# Designing a nanobody against a Timema Rho-GAP protein

The target is a Rho-GAP domain-containing protein from Timema, possibly just one domain of it: MLSSAGGVHSVVEALLLLLESTAEPIIPYNLHNVCLAAGSNYLQCKQVVMQLPEHRKNVFLYLCAFLQETLGHVTENGLDAKTVATLFGTIFLRDPPRSRAELSSRSRNNQVVTRKKANFVYHFLVNDQSDLILGR

The starting nanobody, numbered sequentially along its chain: QVKLEESGGGLVQAGGSLRLSCAASGRISSDYYSGWFRQTPGKERELVAAIRLGSGYTHYADSVKGRFTISRDNAKSTVYLQMNSLKPEDTAVYYCAARDFEEGKTYWGPGTQVTVSS

This is the structural model for those sequences.
């Protein structure tokens, strides 16, 4: 049986490694700039998710629901929504391998992009997703 | 394929109670997201309550918090909506919906009318 804190961190870490190993990120590269632009507006973020191909949308929504439930145990596992959003923002919106965007950007621009990725994911961790999951 | 069938709707006086049931038939995964929507003529369907069958996570619209309770009986493949302290504004067609994440599909029932008289 996994310990309450160590086991949850290990499962989250394994999930991150698995998602990082896929050929493409869950959110297709051509939608990354739209996600970054929408990051402060939850309604715009939802509209981007609704535009995803059905398979990718299904995976994204499943993972967001999983992460929300994991965060419900934050006292037990030490994770908070901002930390999880930062980790999964860089994974869901993963740059192409050896991306020149990270190499050619100043350090401040990398921090801005990282925050915008986190902001996008954060909305789906702190707002209920039932109407998006079930469809209206 | 999954089929959903609602029951328990009807006419009730304000302040009364009804219990809706949503029975699922067909192959059902262990991790299902289910819920109730309602719709009045000329308006979009709105989420009333949702439950994730695997974990038991629940969510309620603000307009029904404290009055409605969603629950499940996994052995009967049935989700329930207990509606207490009903108001005329709760009058609507209530639809059951469920999402099977393995298939990536959302299923809908045909709906059941709930009418609350003042």
């Amino acid at each position: 049986m996994l310990s309450s804190a160590g086991g949850v961190h290990s499962v989250v870490e394994a999930l991150l490694l698995l998602l990082e190993s896929t050929a493409e990120p869950i959110i297709p590269y051509n939608l990354h700039n739209v996600c970054l632009a929408a990051g402060s507006n939850y309604l715009q973020c939802k509209q981007v998710v609704m535009q995803l191909p059905e398979h990718r949308k299904n995976v994204f929504l499943y993972l967001c629901a999983f992460l929300q439930e994991t965060l419900g145990h934050v006292t037990e596992n030490g994770l908070d929504a901002k930390t999880v959003a930062t980790l999964f923002g860089t994974i869901f919106l993963r740059d192409p391998p050896r991306s020149r965007a990270e190499l050619s950007s100043r350090s401040r621009n990398n921090q801005v992009v990282t925050r915008k990725k986190a902001n996008f994911v954060y909305h789906f961790l702190v707002n209920d997703q039932s109407d998006l999951i079930l469809g209206r | 394929q999954v089929k959903l069938e609602e029951s328990g709707g009807g006419l009730v006086q304000a302040g009364g109670s009804l219990r809706l049931s949503c029975a699922a038939s067909g192959r059902i995964s262990s991790d299902y997201y289910s819920g109730w929507f309602r719709q009045t003529p000329g308006k979009e369907r709105e989420l009333v309550a949702a439950i994730r069958l695997g974990s038991g996570y629940t969510h309620y619209a603000d307009s029904v918090k404290g009055r409605f309770t969603i629950s499940r009986d996994n052995a009967k493949s049935t989700v329930y909506l207990q509606m207490n302290s009903l108001k005329p504004e709760d009058t609507a067609v209530y639809y059951c919906a469920a999402r099977d994440f393995e298939e990536g599909k959302t299923y809908w029932g045909p709906g059941t009318q709930v009418t609350v008289s003042s």

Every structure and effect on binding here is a prediction model's best guess, and none has been measured.

1. The starting nanobody is the first reference, and this step gives it p.Ala50Leu and p.Arg52Lys in CDR2. Ala50 only grazes the target's Ser130 and Leu134, while Arg52 forms a salt bridge with target Glu69. The variant is a far poorer predicted binder, and the model cannot place it reliably. Leucine may crowd the site, or lysine may fail to reproduce arginine's reach and hydrogen bonding despite keeping its charge.

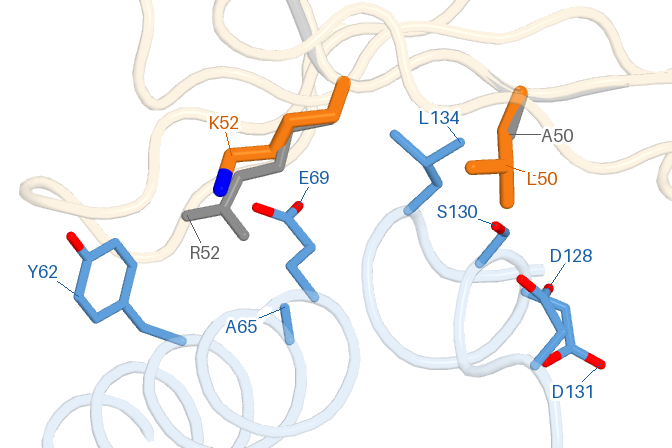
The substitutions p.Ala50Leu and p.Arg52Lys are overlaid on the reference pose near target Glu69, Ser130 and Leu134, with old side chains in gray, new ones in orange and target residues in blue. Throughout, dashed lines are the polar contacts of just the one model drawn; some don't hold up in repeat predictions, and the text doesn't count them.

2. Next come p.Tyr32Asp and p.Ser34Ala in CDR1. Tyr32 has no consistent contact with the target, and Ser34 just brushes target Leu134. The result is a comparable predicted binder, so the reference stays. Neither new residue adds a contact, but others shift: binder Asp31 meets target Tyr62, Tyr33 meets target Ala65, and Thr106 hydrogen-bonds to the backbone of target Leu134. Meanwhile, binder Arg52 loosens against target Glu69, Tyr57 loses its bond to target Asp128, and Arg99 loses its salt bridge to target Glu54. Gains and losses plausibly cancel.

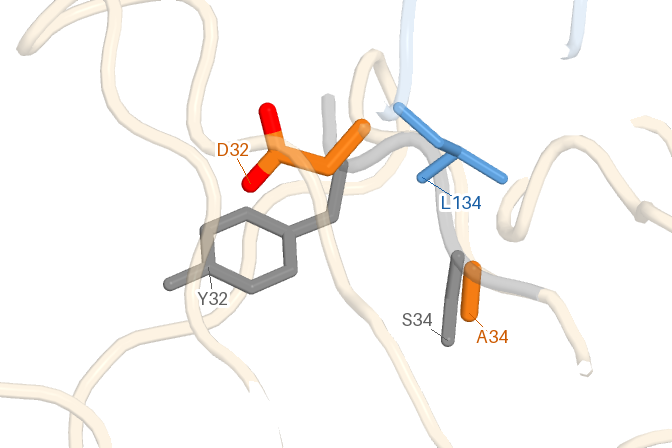
The substitutions p.Tyr32Asp and p.Ser34Ala are shown with target Leu134.

3. This step pairs p.Tyr32Asp with p.Tyr57Ser in CDR2, where the old tyrosine hydrogen-bonds to target Asp128. A far better predicted binder emerges and becomes the reference, carrying both substitutions forward. Ser57 hydrogen-bonds to target Glu69. Binder Arg52 trades its salt bridge with that glutamate for a bond to the backbone of target Ala65, and the Asp31 and Tyr33 contacts of step 2 reappear. A short hydroxyl side chain may let CDR2 settle around Glu69. Step 2 points toward Ser57 as the cause, though Asp32, still away from the target, may help indirectly.

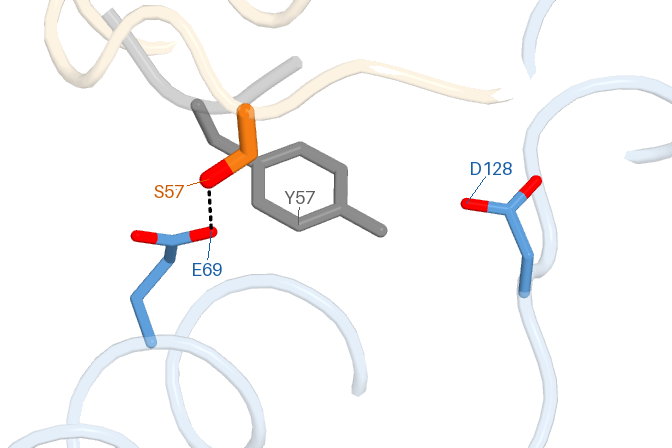
The substitution p.Tyr57Ser is shown with target Glu69 and Asp128.

4. Here the substitutions are p.Asp31Val in CDR1 and p.Phe101Leu in CDR3. Asp31 rests against target Tyr62 and hydrogen-bonds to it. Phe101 lies against the target's Leu61, Tyr62 and Ile133, with its backbone bonded to target Asn58. Together they yield a much poorer predicted binder with no dependable pose. Valine's side chain cannot hydrogen-bond, and leucine may cover this hydrophobic patch less well than a flat ring.

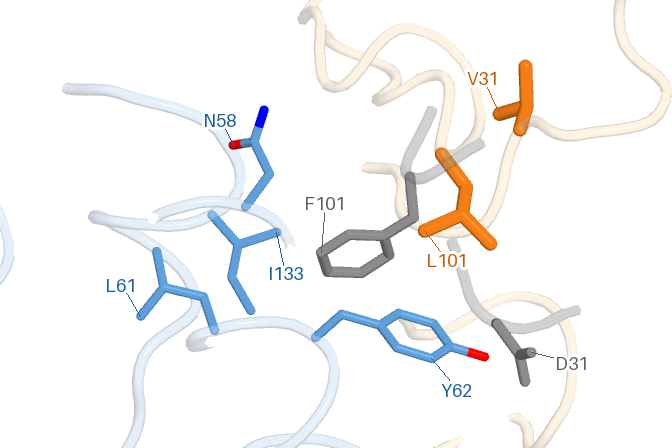
The substitutions p.Asp31Val and p.Phe101Leu are shown with target Asn58, Leu61, Tyr62 and Ile133.

5. Now p.Ser57Leu joins p.Gly104Asn in CDR3. Ser57 bonds to target Glu69, while Gly104 makes only glancing contact with target Glu54 and Asn58. This design is a poorer predicted binder. Leu57 has no lasting contact, although binder Arg52 regains its salt bridge with Glu69 and Ser55 leans against that residue. Asn104 reaches Asn58 and bonds to the backbone of Glu54, but binder Arg99 loses its salt bridge to Glu54. The new contacts apparently do not repay the lost polar ones.

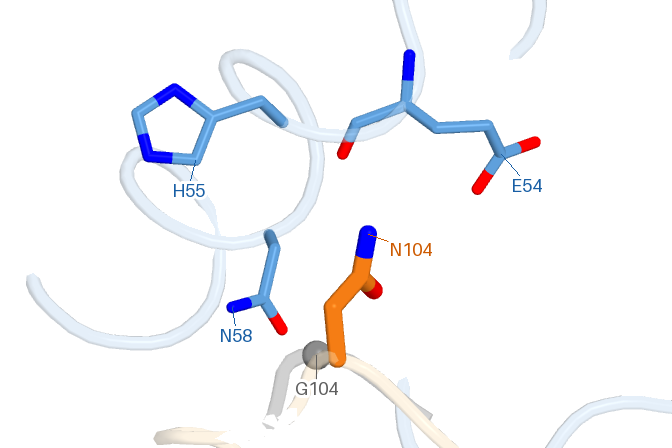
The substitution p.Gly104Asn is shown with target Glu54, His55 and Asn58.

6. In CDR1, p.Tyr33Glu is combined with p.Ser34Ala. Tyr33 nestles against the target's Ala65, Ile133 and Leu134, and Ser34 skims Leu134. The pair makes a far poorer predicted binder. Glu33 hydrogen-bonds to target Ser130 and still touches Ile133 and Leu134, but leaves Ala65, whose backbone also loses its bond to binder Arg52. Ala34 was part of the neutral step 2, so glutamate is the likelier cause: it puts a charge against hydrophobic residues on an already acidic surface.

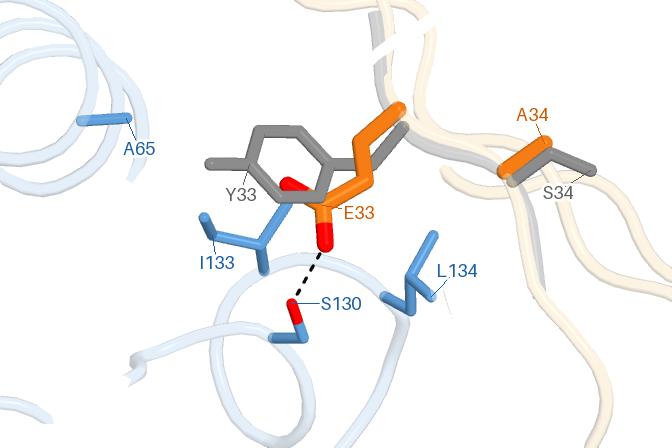
The substitutions p.Tyr33Glu and p.Ser34Ala are shown with target Ala65, Ser130, Ile133 and Leu134.

7. Two small residues grow with p.Ala50Trp and p.Gly104Leu. Ala50 sits at the edge of target Ser130 and Leu134, and Gly104 at the edge of target Glu54 and Asn58. What results is a much poorer predicted binder, whose placement is uncertain. As in step 1, light contact may indicate a tight space with little room for a larger side chain.

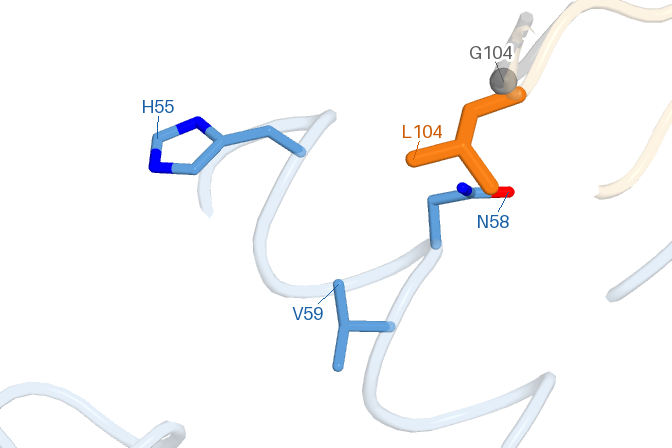
The substitution p.Gly104Leu is overlaid on the reference pose beside target His55, Asn58 and Val59.

8. This step makes p.Ser55Arg in CDR2 and p.Phe101Tyr. Ser55 hydrogen-bonds to target Glu69, and Phe101 covers the target's Leu61, Tyr62 and Ile133. The model finds a far poorer predicted binder and no convincing pose. Arginine might seem a natural partner for glutamate, but it could be too long for a spot that serine already reaches. Tyrosine's hydroxyl could also be awkward in the hydrophobic patch.

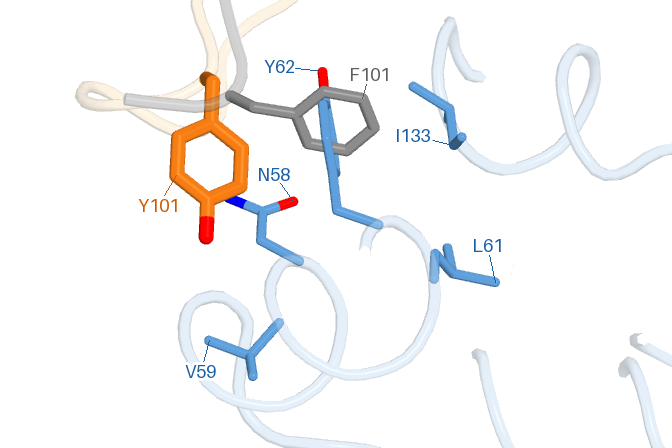
The substitution p.Phe101Tyr is shown with target Asn58, Leu61, Tyr62 and Ile133.

9. The next pair is p.Tyr33Phe and p.Arg99Tyr. Tyr33 contacts target Ala65, Ile133 and Leu134. Arg99, in CDR3, forms a salt bridge with target Glu54, hydrogen-bonds to target Asn58, and both lies along Ile133 and bonds to its backbone. This is a much poorer predicted binder, with no reliable placement. Tyrosine is unlikely to replace arginine's charged network, though losing the hydroxyl at position 33 may matter too.

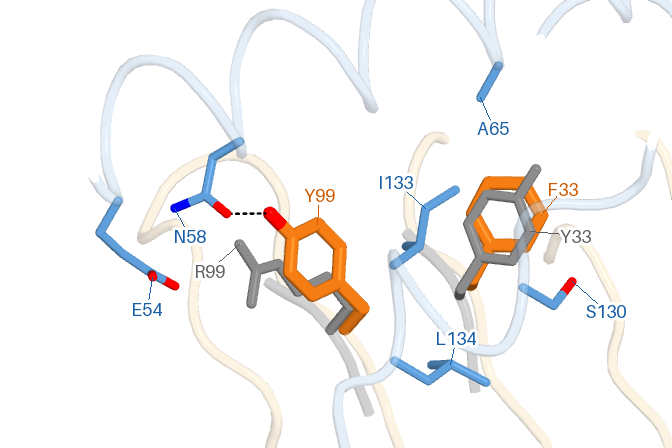
The substitutions p.Tyr33Phe and p.Arg99Tyr are shown with target Glu54, Asn58, Ala65, Ile133 and Leu134.

10. CDR3 receives p.Phe101Gln and p.Gly104His. Phe101 sits on the target patch around Tyr62, and Gly104 passes close to target Glu54 and Asn58. Out comes a far poorer predicted binder that the model cannot confidently dock. Polar glutamine probably suits the patch badly, and histidine may restrict a loop that benefits from glycine's flexibility.

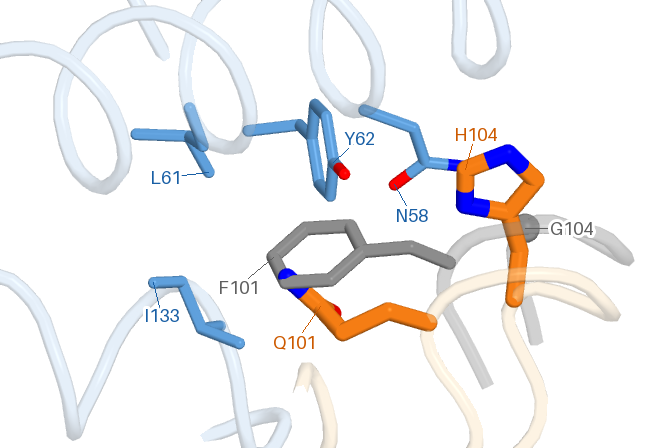
The substitutions p.Phe101Gln and p.Gly104His are shown with target Asn58, Leu61, Tyr62 and Ile133.

11. Here p.Phe101Gln comes with p.Ser57Asn, altering the ring against target Leu61, Tyr62 and Ile133 and the hydroxyl bonded to target Glu69. The variant is a much poorer predicted binder, and its pose is unresolved. Asparagine can still donate hydrogen bonds, so the glutamine shared with step 10 is the stronger suspect. This pairing says little about Asn57 alone.

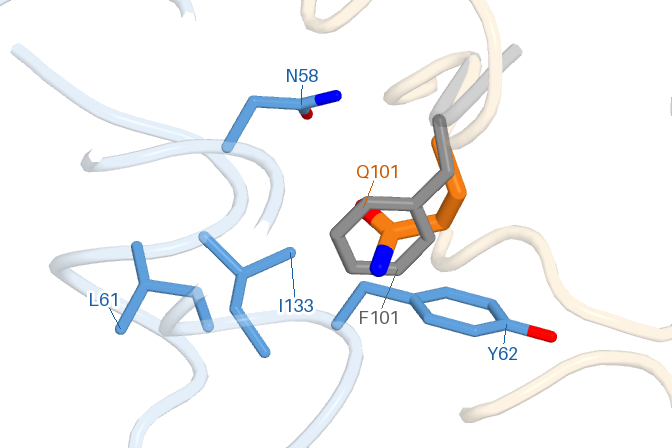
The substitution p.Phe101Gln is overlaid on the reference pose beside target Asn58, Leu61, Tyr62 and Ile133.

12. This step combines p.Ser55Arg and p.Arg99Met. Ser55 bonds to target Glu69, while Arg99 links target Glu54, Asn58 and Ile133. The combination gives a far poorer predicted binder without a trustworthy pose. Methionine keeps a long, flexible chain but lacks arginine's charge and hydrogen-bond donors, which could explain the drop. Arg55, also present in step 8, could equally contribute.

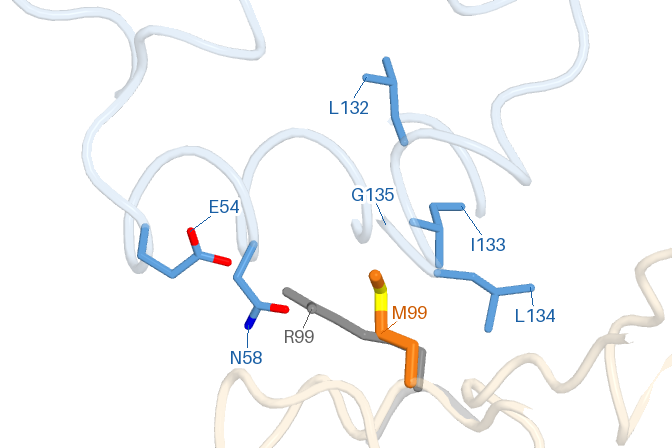
The substitution p.Arg99Met is overlaid on the reference pose near target Glu54, Asn58, Ile133 and Leu134.

13. Next are p.Ser55Tyr and, in CDR3, p.Thr106Pro. Ser55 hydrogen-bonds to target Glu69, and Thr106 touches target Leu134 and bonds to its backbone. A poorer predicted binder results. Tyr55 lies against Glu69 without the bond, and Pro106 only brushes target Glu54, Leu134 and Gly135. Binder Ala97 and Trp108 gain contact with Leu134 and Gly135, respectively, but that extra packing seems not to make up for the lost hydrogen bonds.

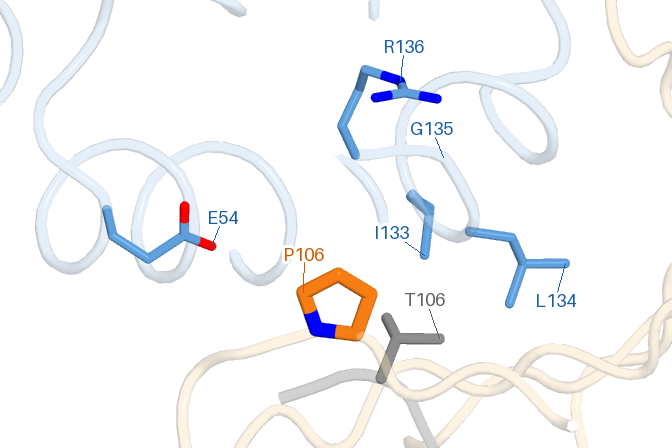
The substitution p.Thr106Pro is shown with target Glu54, Ile133, Leu134, Gly135 and Arg136.

14. Both p.Tyr33Phe and p.Thr106Phe change neighbors of target Leu134. Tyr33 also touches target Ala65 and Ile133, while Thr106 bonds to the Leu134 backbone. The design comes out as a much poorer predicted binder, with its position in doubt. Phe106 may be too bulky, and it lacks threonine's hydroxyl. Since Phe33 also appears in step 9, even that modest change cannot be assumed harmless.

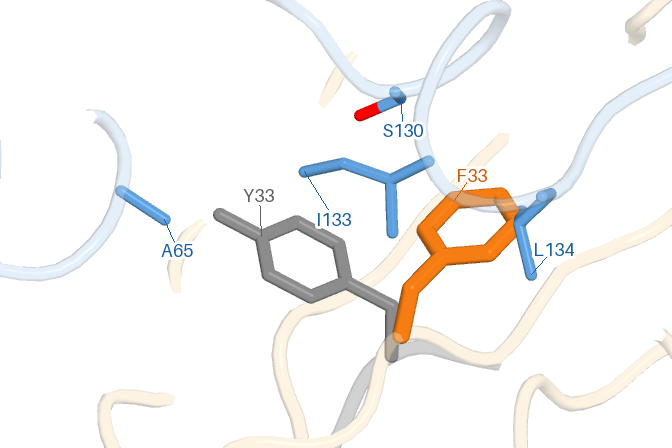
The substitution p.Tyr33Phe is overlaid on the reference pose beside target Ala65, Ser130, Ile133 and Leu134.

15. This step introduces p.Ser57Phe and p.Gly104Leu. Ser57 bonds to target Glu69, and Gly104 lightly meets target Glu54 and Asn58. They produce a far poorer predicted binder with no clear docking arrangement. Phenylalanine cannot supply serine's hydrogen bond, and leucine may crowd CDR3 against the target helix, as it may have in step 7.

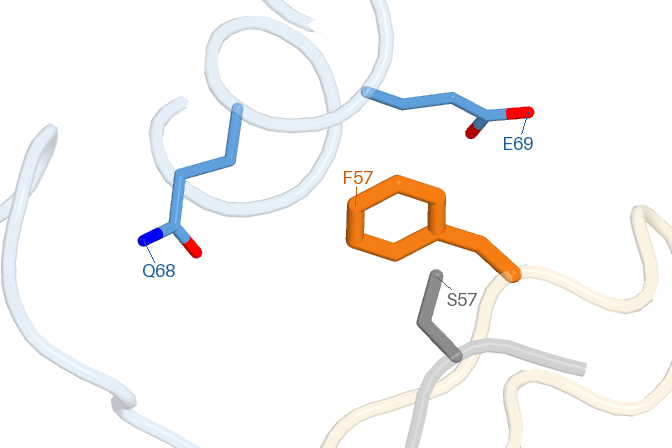
The substitution p.Ser57Phe is shown with target Gln68 and Glu69.

16. Now p.Arg52Gly accompanies p.Phe101Leu. Arg52 lies along target Ala65 and Glu69 and bonds to the Ala65 backbone, while Phe101 contacts target Leu61, Tyr62 and Ile133. The variant proves a much poorer predicted binder, and no pose can be trusted. Glycine removes the whole arginine side chain and leucine removes the ring, so two parts of the interface may weaken at once.

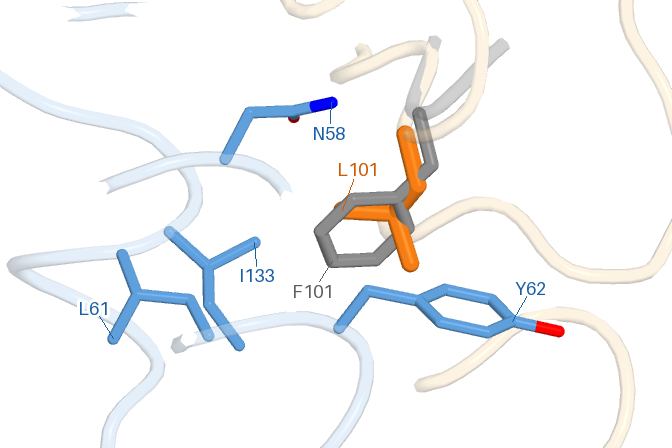
The substitution p.Phe101Leu is overlaid on the reference pose beside target Asn58, Leu61, Tyr62 and Ile133.

17. This step makes p.Ile28Leu in CDR1 and p.Glu102Arg in CDR3. Neither old residue has a consistent contact with the target. The variant is a better predicted binder and becomes the reference. The new residues make no regular contact either, so contacts do not explain the gain. A change in loop shape or a more favorable charge near an acidic surface is possible, but neither substitution can be credited alone.

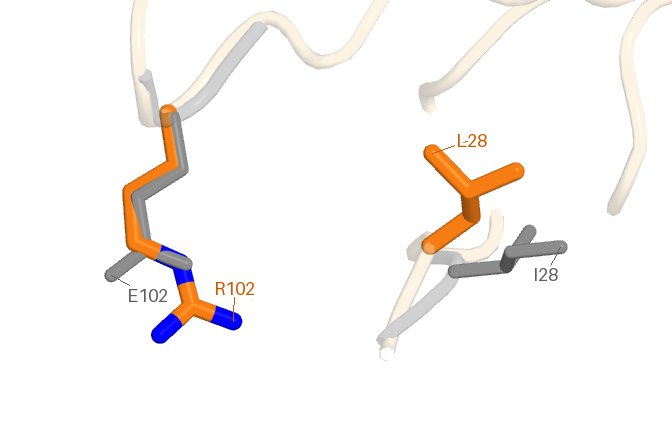
The substitutions p.Ile28Leu and p.Glu102Arg are shown, with no target residue close enough to be drawn.

The best design carries p.Ile28Leu, p.Tyr32Asp, p.Tyr57Ser and p.Glu102Arg. It is a far better predicted binder than the start, with a confidently modelled interface: QVKLEESGGGLVQAGGSLRLSCAASGRLSSDDYSGWFRQTPGKERELVAAIRLGSGSTHYADSVKGRFTISRDNAKSTVYLQMNSLKPEDTAVYYCAARDFREGKTYWGPGTQVTVSS

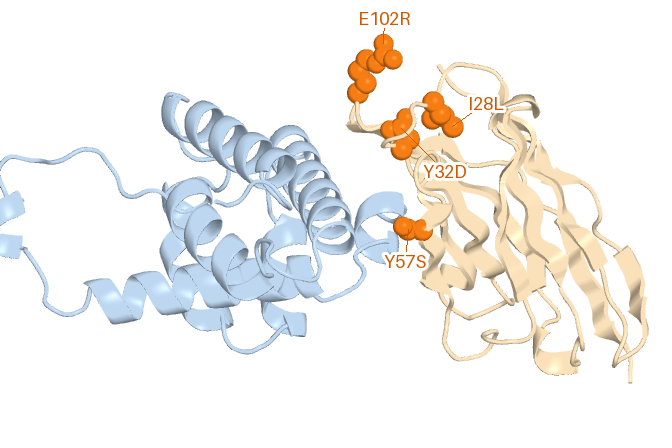
The whole final complex shows the target in pale blue and the binder in pale orange, with side chains that differ from the start as orange spheres.

For this target, the predictions favor aromatic side chains over its hydrophobic helical surface: binder Phe101 against target Leu61, Tyr62 and Ile133, and binder Tyr33 against target Ala65, Ile133 and Leu134. The nanobody framework helps, with Phe37 on target Leu134 and Leu47 on target Ser130 and Asp131.

Around that core, they favor polar groups of the right length. Target Glu69 is met by the short hydroxyls of binder Ser55 and Ser57, with Arg52 alongside bonding to the backbone of target Ala65. Binder Arg99 supplies a positive charge for target Glu54 and a hydrogen bond for target Asn58. Binder Asp31, His59 and Thr106 bond to target Tyr62, Asp128 and the Leu134 backbone, respectively.

The predictions argue against enlarging binder Ala50 or Gly104, putting bulky residues at 55, 57 or 106, or placing an acid at 33. They also discourage replacing Arg52, Arg99, Tyr33 or Phe101, even conservatively. Because every substitution came with a partner, these are trends across pairs. They favor keeping the aromatic and arginine anchors, offering small hydrogen-bond donors to target Glu69, and exploring loop positions just outside the interface.